# Designing a minibinder against an McjB domain protein

Our target is the Microcin J25-processing protein McjB C-terminal domain-containing protein from Hyphomicrobiales.

Target sequence: MLDKLLATGVPEEWRHGRCYPMASALSDLLSLPVVTLTVSTRSDHSPTGWREHVVHAWVRSPDGEGFDAGGFFDESGVQTTFLANTGTIWRNARVIEHADSAALFSHLVECFPEAMDPTHRLHFDILCQQASEVAQEHLVHLAMPALTPA

Starting binder sequence: SIKIKNAKLISSEPVVEGGKDYVVFKFEFHDEDDPDPNVILSQAIKILPAEVNSEDDVDRILKSRGLTSVDPDEMRNIVKQVFAVILSVKAQ

Here is the predicted structure of the unmutated complex.
């Protein structure tokens, strides 16, 4: 099956299920901070009934715009864009800036402790390398005007 | 399994996704069983206006996504508000 493509030419998965490796790769390539939309969601398997979840991850341009696999977007609409599909009940929605890809990974470990597992870490690193190749081909040139220092 | 009370429609926003014109409705509410009155819960529900022909369709959609208020008057009010937005969108 062919994957659906975003307007940037990037497969949709890099904006959804693979957005964390893409944000990590973009941060490294463009020297931009990573931003996450992080919520607490209802979980019947959690001792508290709640678990932390990173809904989306992107990089932030010097002008304050979000940038992900789909290109630039206005961060004010991020909850509407990314939470509507889940039907999940959430609380404590936060937009959090992380200095770089290492800070993003530390946040991911806080939200998903299984990320410490060496198998998951290896898979994440492979996806980050793939994301870097995709970003260099389809995304970096779109961001070049936004990289000019104010 | 959350007992929803004090449910309110907070916003509605058109969204185009996959070539389809949806409206995203954001709701805020409280868990009746949570003693902390400051904890506000949220849910966003995406509705395709073409699939809605009555308030009963709205009620069914919201309930299927787990948005059922313990107060039936509150539930009816939310259903009417959502349906009014849907009618407005369809009139264009």
């Amino acid at each position: 099956m062919l994957d659906k493509l975003l307007a940037t030419g990037v497969p949709e998965e890099w904006r959804h299920g693979r957005c964390y490796p893409m944000a990590s790769a973009l941060s490294d390539l463009l020297s931009l901070p990573v931003v996450t939309l992080t919520v607490s969601t209802r979980s019947d398997h959690s001792p508290t009934g709640w678990r932390e979840h990173v809904v989306h991850a992107w990089v932030r341009s010097p002008d304050g715009e979000g940038f992900d696999a789909g290109g630039f977007f206005d961060e004010s609409g991020v909850q509407t864009t990314f939470l509507a599909n889940t039907g999940t009940i959430w609380r404590n929605a936060r937009v959090i800036e992380h200095a770089d890809s290492a800070a993003l990974f530390s946040h991911l470990v806080e939200c998903f402790p299984e990320a410490m597992d060496p198998t998951h870490r290896l898979h994440f690193d492979i996806l980050c390398q793939q994301a870097s190749e995709v970003a260099q081909e389809h995304l970096v040139h779109l961001a070049m005007p936004a990289l000019t220092p104010a | 399994s959350i007992k929803i009370k004090n449910a309110k429609l907070i916003s509605s926003e058109p969204v185009v996704e996959g070539g389809k014109d949806y409206v995203v409705f954001k709701f805020e509410f409280h868990d009746e069983d949570d003693p902390d009155p400051n904890v506000i819960l949220s849910q966003a529900i995406k509705i395709l206006p073409a699939e809605v022909n009555s308030e009963d369709d709205v009620d069914r959609i919201l309930k299927s996504r787990g948005l059922t208020s313990v107060d039936p008057d509150e539930m009816r009010n939310i259903v009417k508000q959502v349906f009014a937005v849907i009618l407005s969108v369809k009139a264009q």

Every structure here is computed, and every binding outcome is judged from those models rather than measured.

## The binder's third strand and its surroundings

We begin with the substitution A44E, which comes out about level with the starting design in the prediction. On the binder's third strand, A44 rests against target L83, A84 and W90. Glutamate keeps the first two but loses W90, while other contacts shift in both directions. The site seems to tolerate a charge without benefiting, and the starting design remains the current lead.

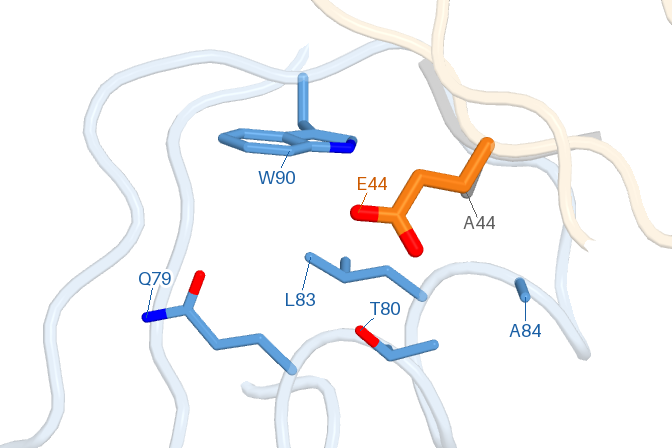
Binder A44E is shown with the old side chain in gray, the new one in orange, and target Q79, T80, L83, A84 and W90 in blue. Here and below, any dashes link polar atoms that lie close in one sampled model; the text follows the consensus of the predictions, so the two can differ.

Next come E17A, F29W and I40W together, and the prediction puts them far behind. Alanine removes the hydrogen bond from binder E17, on the first strand, to target N85. The tryptophans find no new partners: binder W29 leans on target I89 as phenylalanine does, and binder W40 only grazes target R91. The lost bond or the added bulk may be responsible, but we cannot separate them.

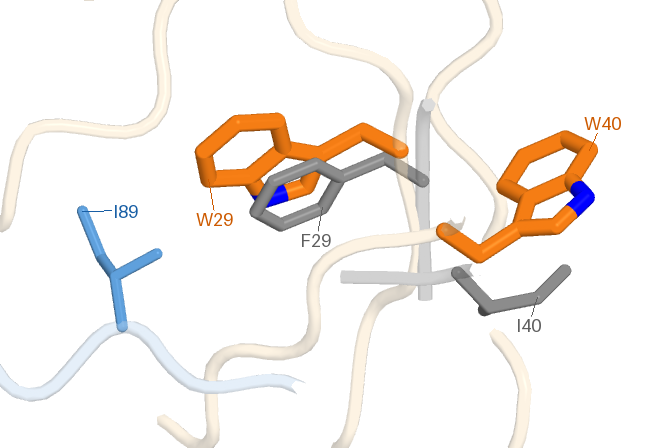
Binder substitutions F29W and I40W appear with target I89.

Now take V39N alone, which finishes roughly even with the current lead. Valine and asparagine both just brush target R91 from this binder loop, so we keep the starting design.

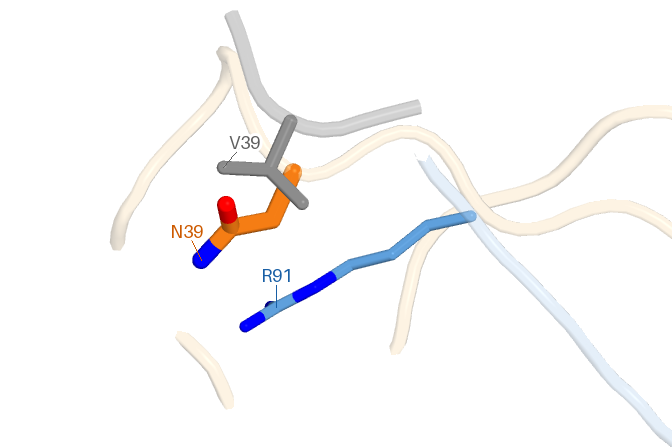
Binder V39N is shown beside target R91.

The next trial combines V39N, S42R and R65A, and it comes out ahead in the prediction. Binder N39 now lies against target W50 and hydrogen bonds to target R91. On the third strand, binder R42 keeps serine's packing and backbone pairing with target W90 and adds a hydrogen bond to the backbone of target R91. In the binder's helix, R65A removes a glancing contact with target G87.

Arginine's reach may help, but we know only that V39N is not enough by itself. All three substitutions carry forward into the current lead.

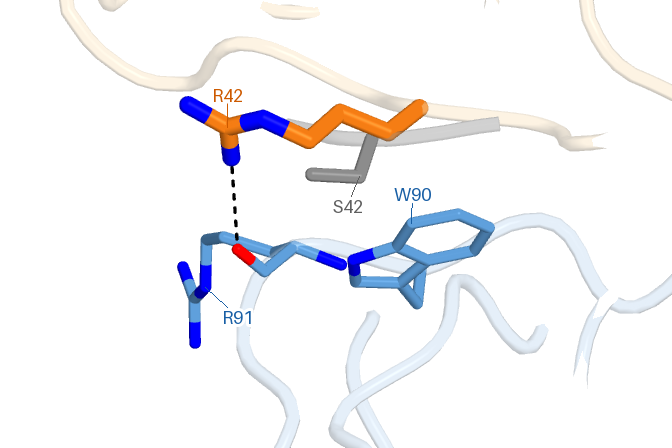
Binder S42R is shown with target W90 and R91.

What about R42P in the binder? It falls far behind, and the prediction cannot place the binder reliably. Proline lacks a backbone amide hydrogen and fits poorly in strands, so it plausibly disrupts the pairing with target W90 that serine and arginine both support.

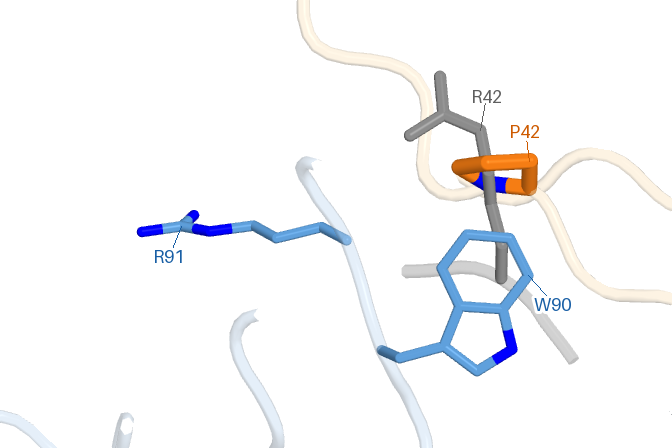
Binder R42P appears with target W90 and R91.

## Along the target loop from A84 to I89

Farther along the third strand, K46S comes out behind in the prediction. Like lysine, serine hydrogen bonds to target N85, and new backbone bonds to that residue form from binder positions 46 and 44. Meanwhile, binder E17 loses its bond to N85, and binder Q43 loses one to the backbone of target G87. Lysine's length or charge may matter, though this exchange of contacts does not clearly explain the result.

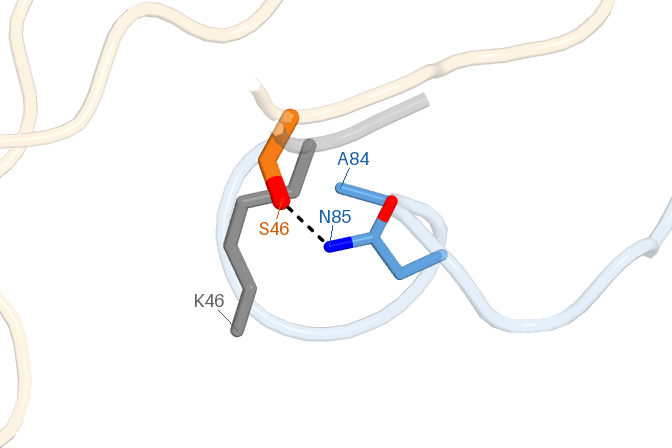
Binder K46S is shown with target A84 and N85.

With Q43L, the design also lands behind the current lead. The binder's glutamine both touches target I89 and bonds to the backbone of target G87. Leucine sits against target T88 and I89, but its side chain cannot hydrogen bond, and binder R42 also loses its bond to target R91. A polar side chain may better suit the backbone groups of this loop.

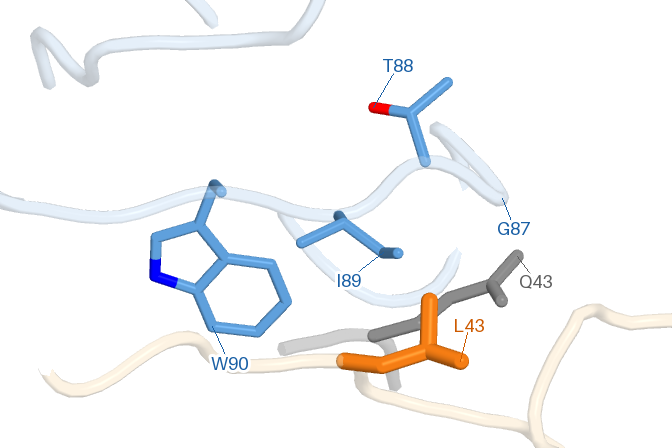
Binder Q43L appears with target G87, T88, I89 and W90.

Put I2F, E17K and Q43I together, and the predicted result is far behind. Binder F2 meets the same target residues as I2, namely R42 and I89. The charge reversal at binder position 17 leaves no steady contact, and binder K46 loses its bond to target N85 too. Binder I43 keeps target I89 but gives up G87. New bonds to target Q79 and T80 apparently do not compensate, though no single substitution can take the blame.

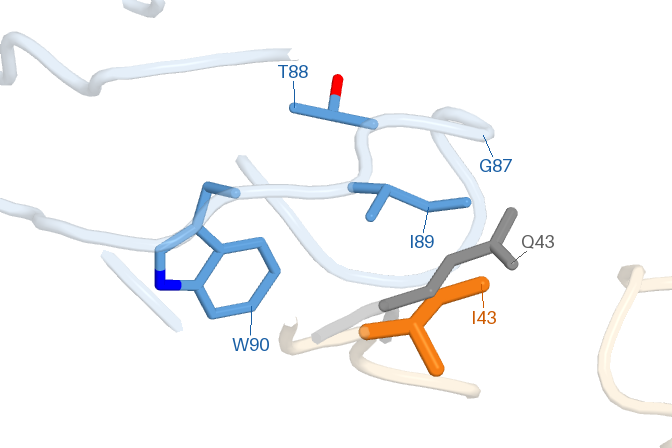
Binder Q43I is shown with target G87, T88, I89 and W90.

The trial with V24Y, L41S and Q43Y likewise comes out far behind. Binder Y24 keeps valine's contacts with target T80 and A84, and binder Y43 spreads over target G87, T88 and I89 without glutamine's hydrogen bond. Binder L41 nestles against target W50 and I89, which serine hardly reaches. Losing that hydrophobic packing is one likely cost, alongside lost bonds from binder E17, R42 and K46.

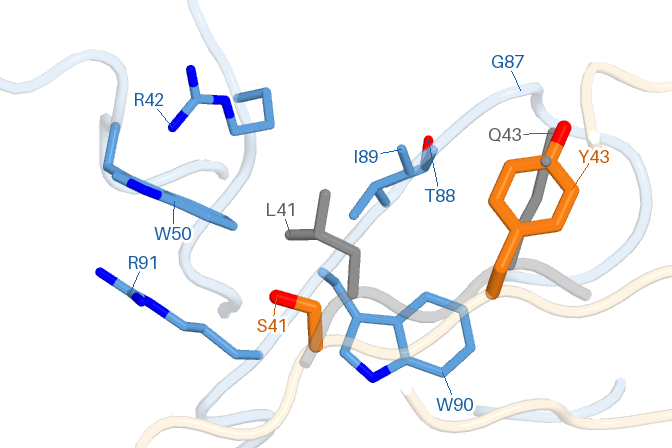
Binder Q43Y and L41S appear with target R42, W50 and the stretch from G87 to R91.

## The third strand and its partners, from target W50 to N85

Now consider N39Y, R42W and I45K in the binder. They finish far behind in the prediction, with no dependable model of the complex. They replace two side chains that hydrogen bond to target R91 with bulky rings, and put a charge where binder I45 skims target A84. Any of these changes could contribute.

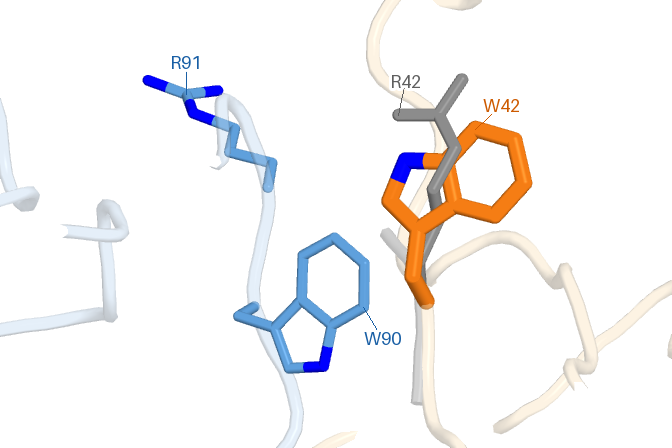
Binder R42W is shown with target W90 and R91.

On its own, K46Y drops far behind the current lead. The binder's lysine hydrogen bonds to target N85, whereas the tyrosine variant has no trustworthy placement. Perhaps a rigid ring fits this spot less easily than flexible lysine or small serine, but we have no new contacts to confirm it.

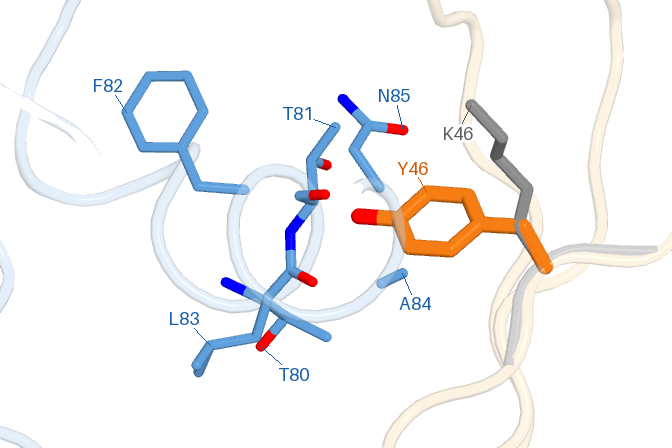
Binder K46Y is laid onto the earlier design's pose, beside target T80 through N85.

Next door, I45Y comes out behind in the prediction. Isoleucine only grazes target A84, and tyrosine only grazes A84 and N85. Around it, binder E17 and K46 lose their side-chain bonds to target N85, while backbone bonds form from binder positions 44 and 46. The cost may therefore be indirect, through how the strand sits.

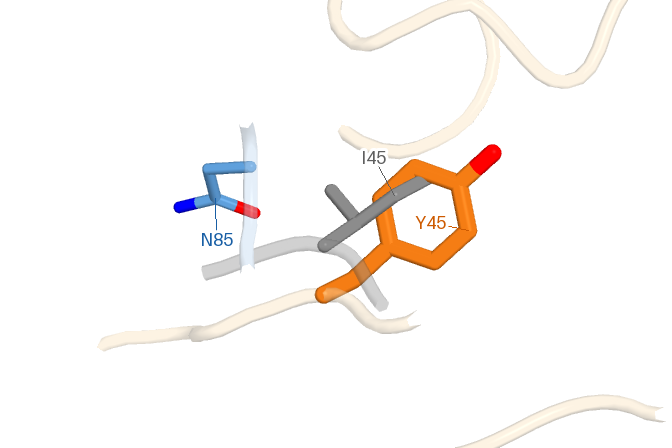
Binder I45Y appears beside target N85.

We return to binder position 44 with A44I, and the prediction puts it ahead. Alanine touches target L83, A84 and W90. Isoleucine keeps A84 and W90, trades L83 for Q79, and pairs its backbone with that of target N85. Nearby, binder K46 gains packing against target A84 and a backbone bond to N85, and binder L41 reaches target R91.

The gain comes even though binder E17 and Q43 lose their hydrogen bonds and binder V24 leaves target A84. Since glutamate brings no gain here, I infer that hydrophobic bulk helps, perhaps along with isoleucine's preference for strands. A44I joins the current lead.

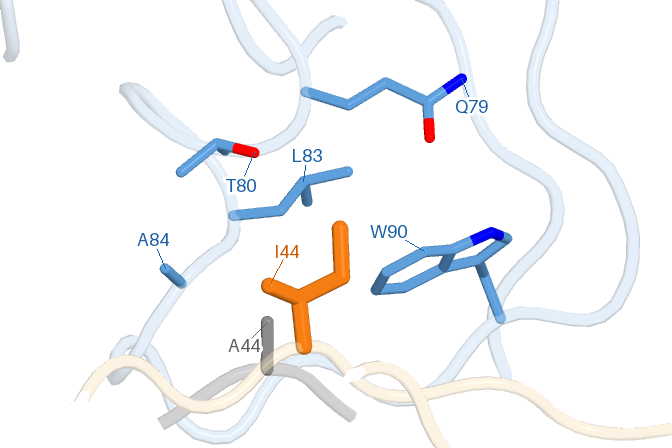
Binder A44I is shown with target Q79, T80, L83, A84 and W90.

Against this lead, L41F comes out behind. The binder's leucine contacts target W50, I89 and R91, while phenylalanine keeps the first two and swaps R91 for target R42. Both side chains are hydrophobic, so shape probably matters here as well.

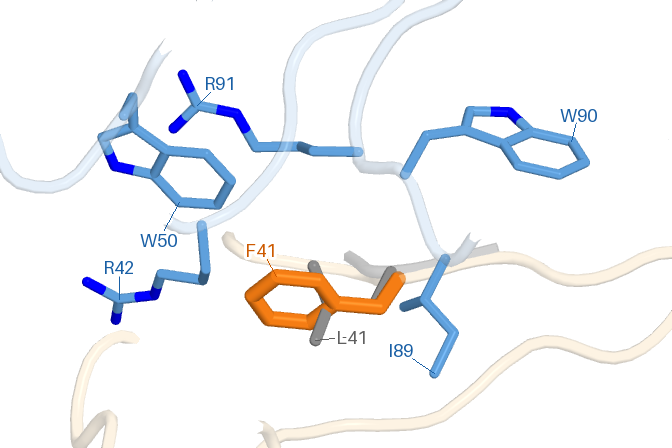
Binder L41F appears with target R42, W50, I89, W90 and R91.

Combining V24F, Q43S and K46Y leaves the design far behind in the prediction, without a reliable bound arrangement. In the current lead, binder V24 touches target T80, binder Q43 touches target I89, and binder K46 engages target A84 and N85. K46Y is a reasonable suspect because it has the same effect alone on the previous lead, although the other two may add to it.

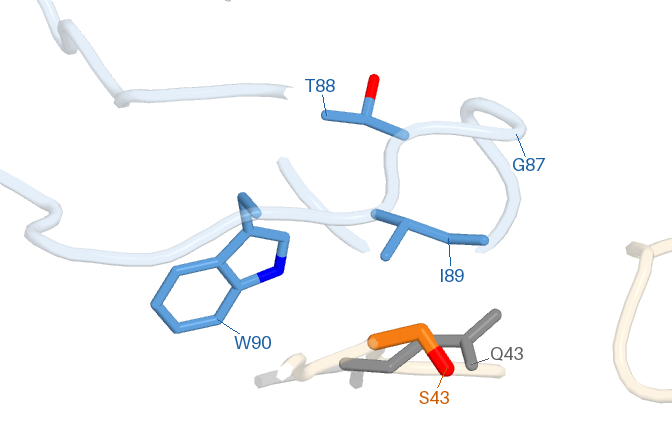
Binder Q43S is shown with target G87, T88, I89 and W90.

## The interface as a whole

The best design overall carries V39N, S42R, A44I and R65A. It comes out far ahead of the start in the prediction, and its interface is modelled with confidence.

Final binder sequence: SIKIKNAKLISSEPVVEGGKDYVVFKFEFHDEDDPDPNNILRQIIKILPAEVNSEDDVDRILKSAGLTSVDPDEMRNIVKQVFAVILSVKAQ

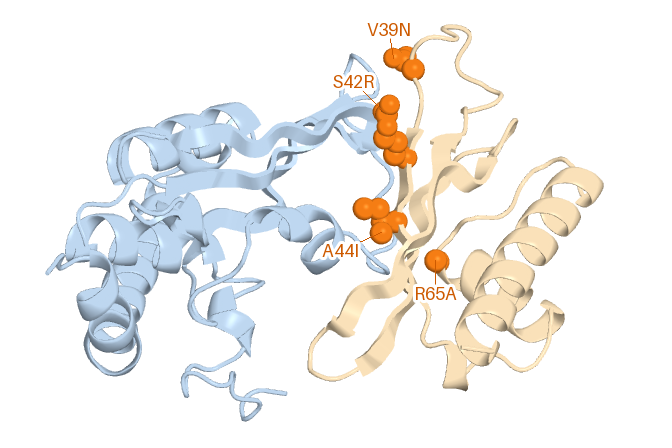
The whole final complex shows the target in pale blue, the binder in pale orange, and side chains that differ from the start as orange spheres.

So what does this target want? The predictions favor a binder strand that pairs its backbone with target W90 and N85, from binder positions 42 and 44. Along that strand, they favor leucine at 41 against target W50 and I89, glutamine at 43, a branched hydrophobic residue at 44 against target A84 and W90, and lysine at 46. Polar side chains at binder 39 and 42 that bond to target R91 are favored as part of a combination with R65A. Around this core, binder I2 and F29 cover target I89, binder V24 meets target T80, and binder D31 and D34 form salt bridges with target R42.

In the binder, the predictions argue against proline at 42, a hydrophobic replacement at 43, serine at 46, and aromatic rings at 41, 45 or 46. The clearest predicted reward for added hydrophobic bulk comes from isoleucine at position 44.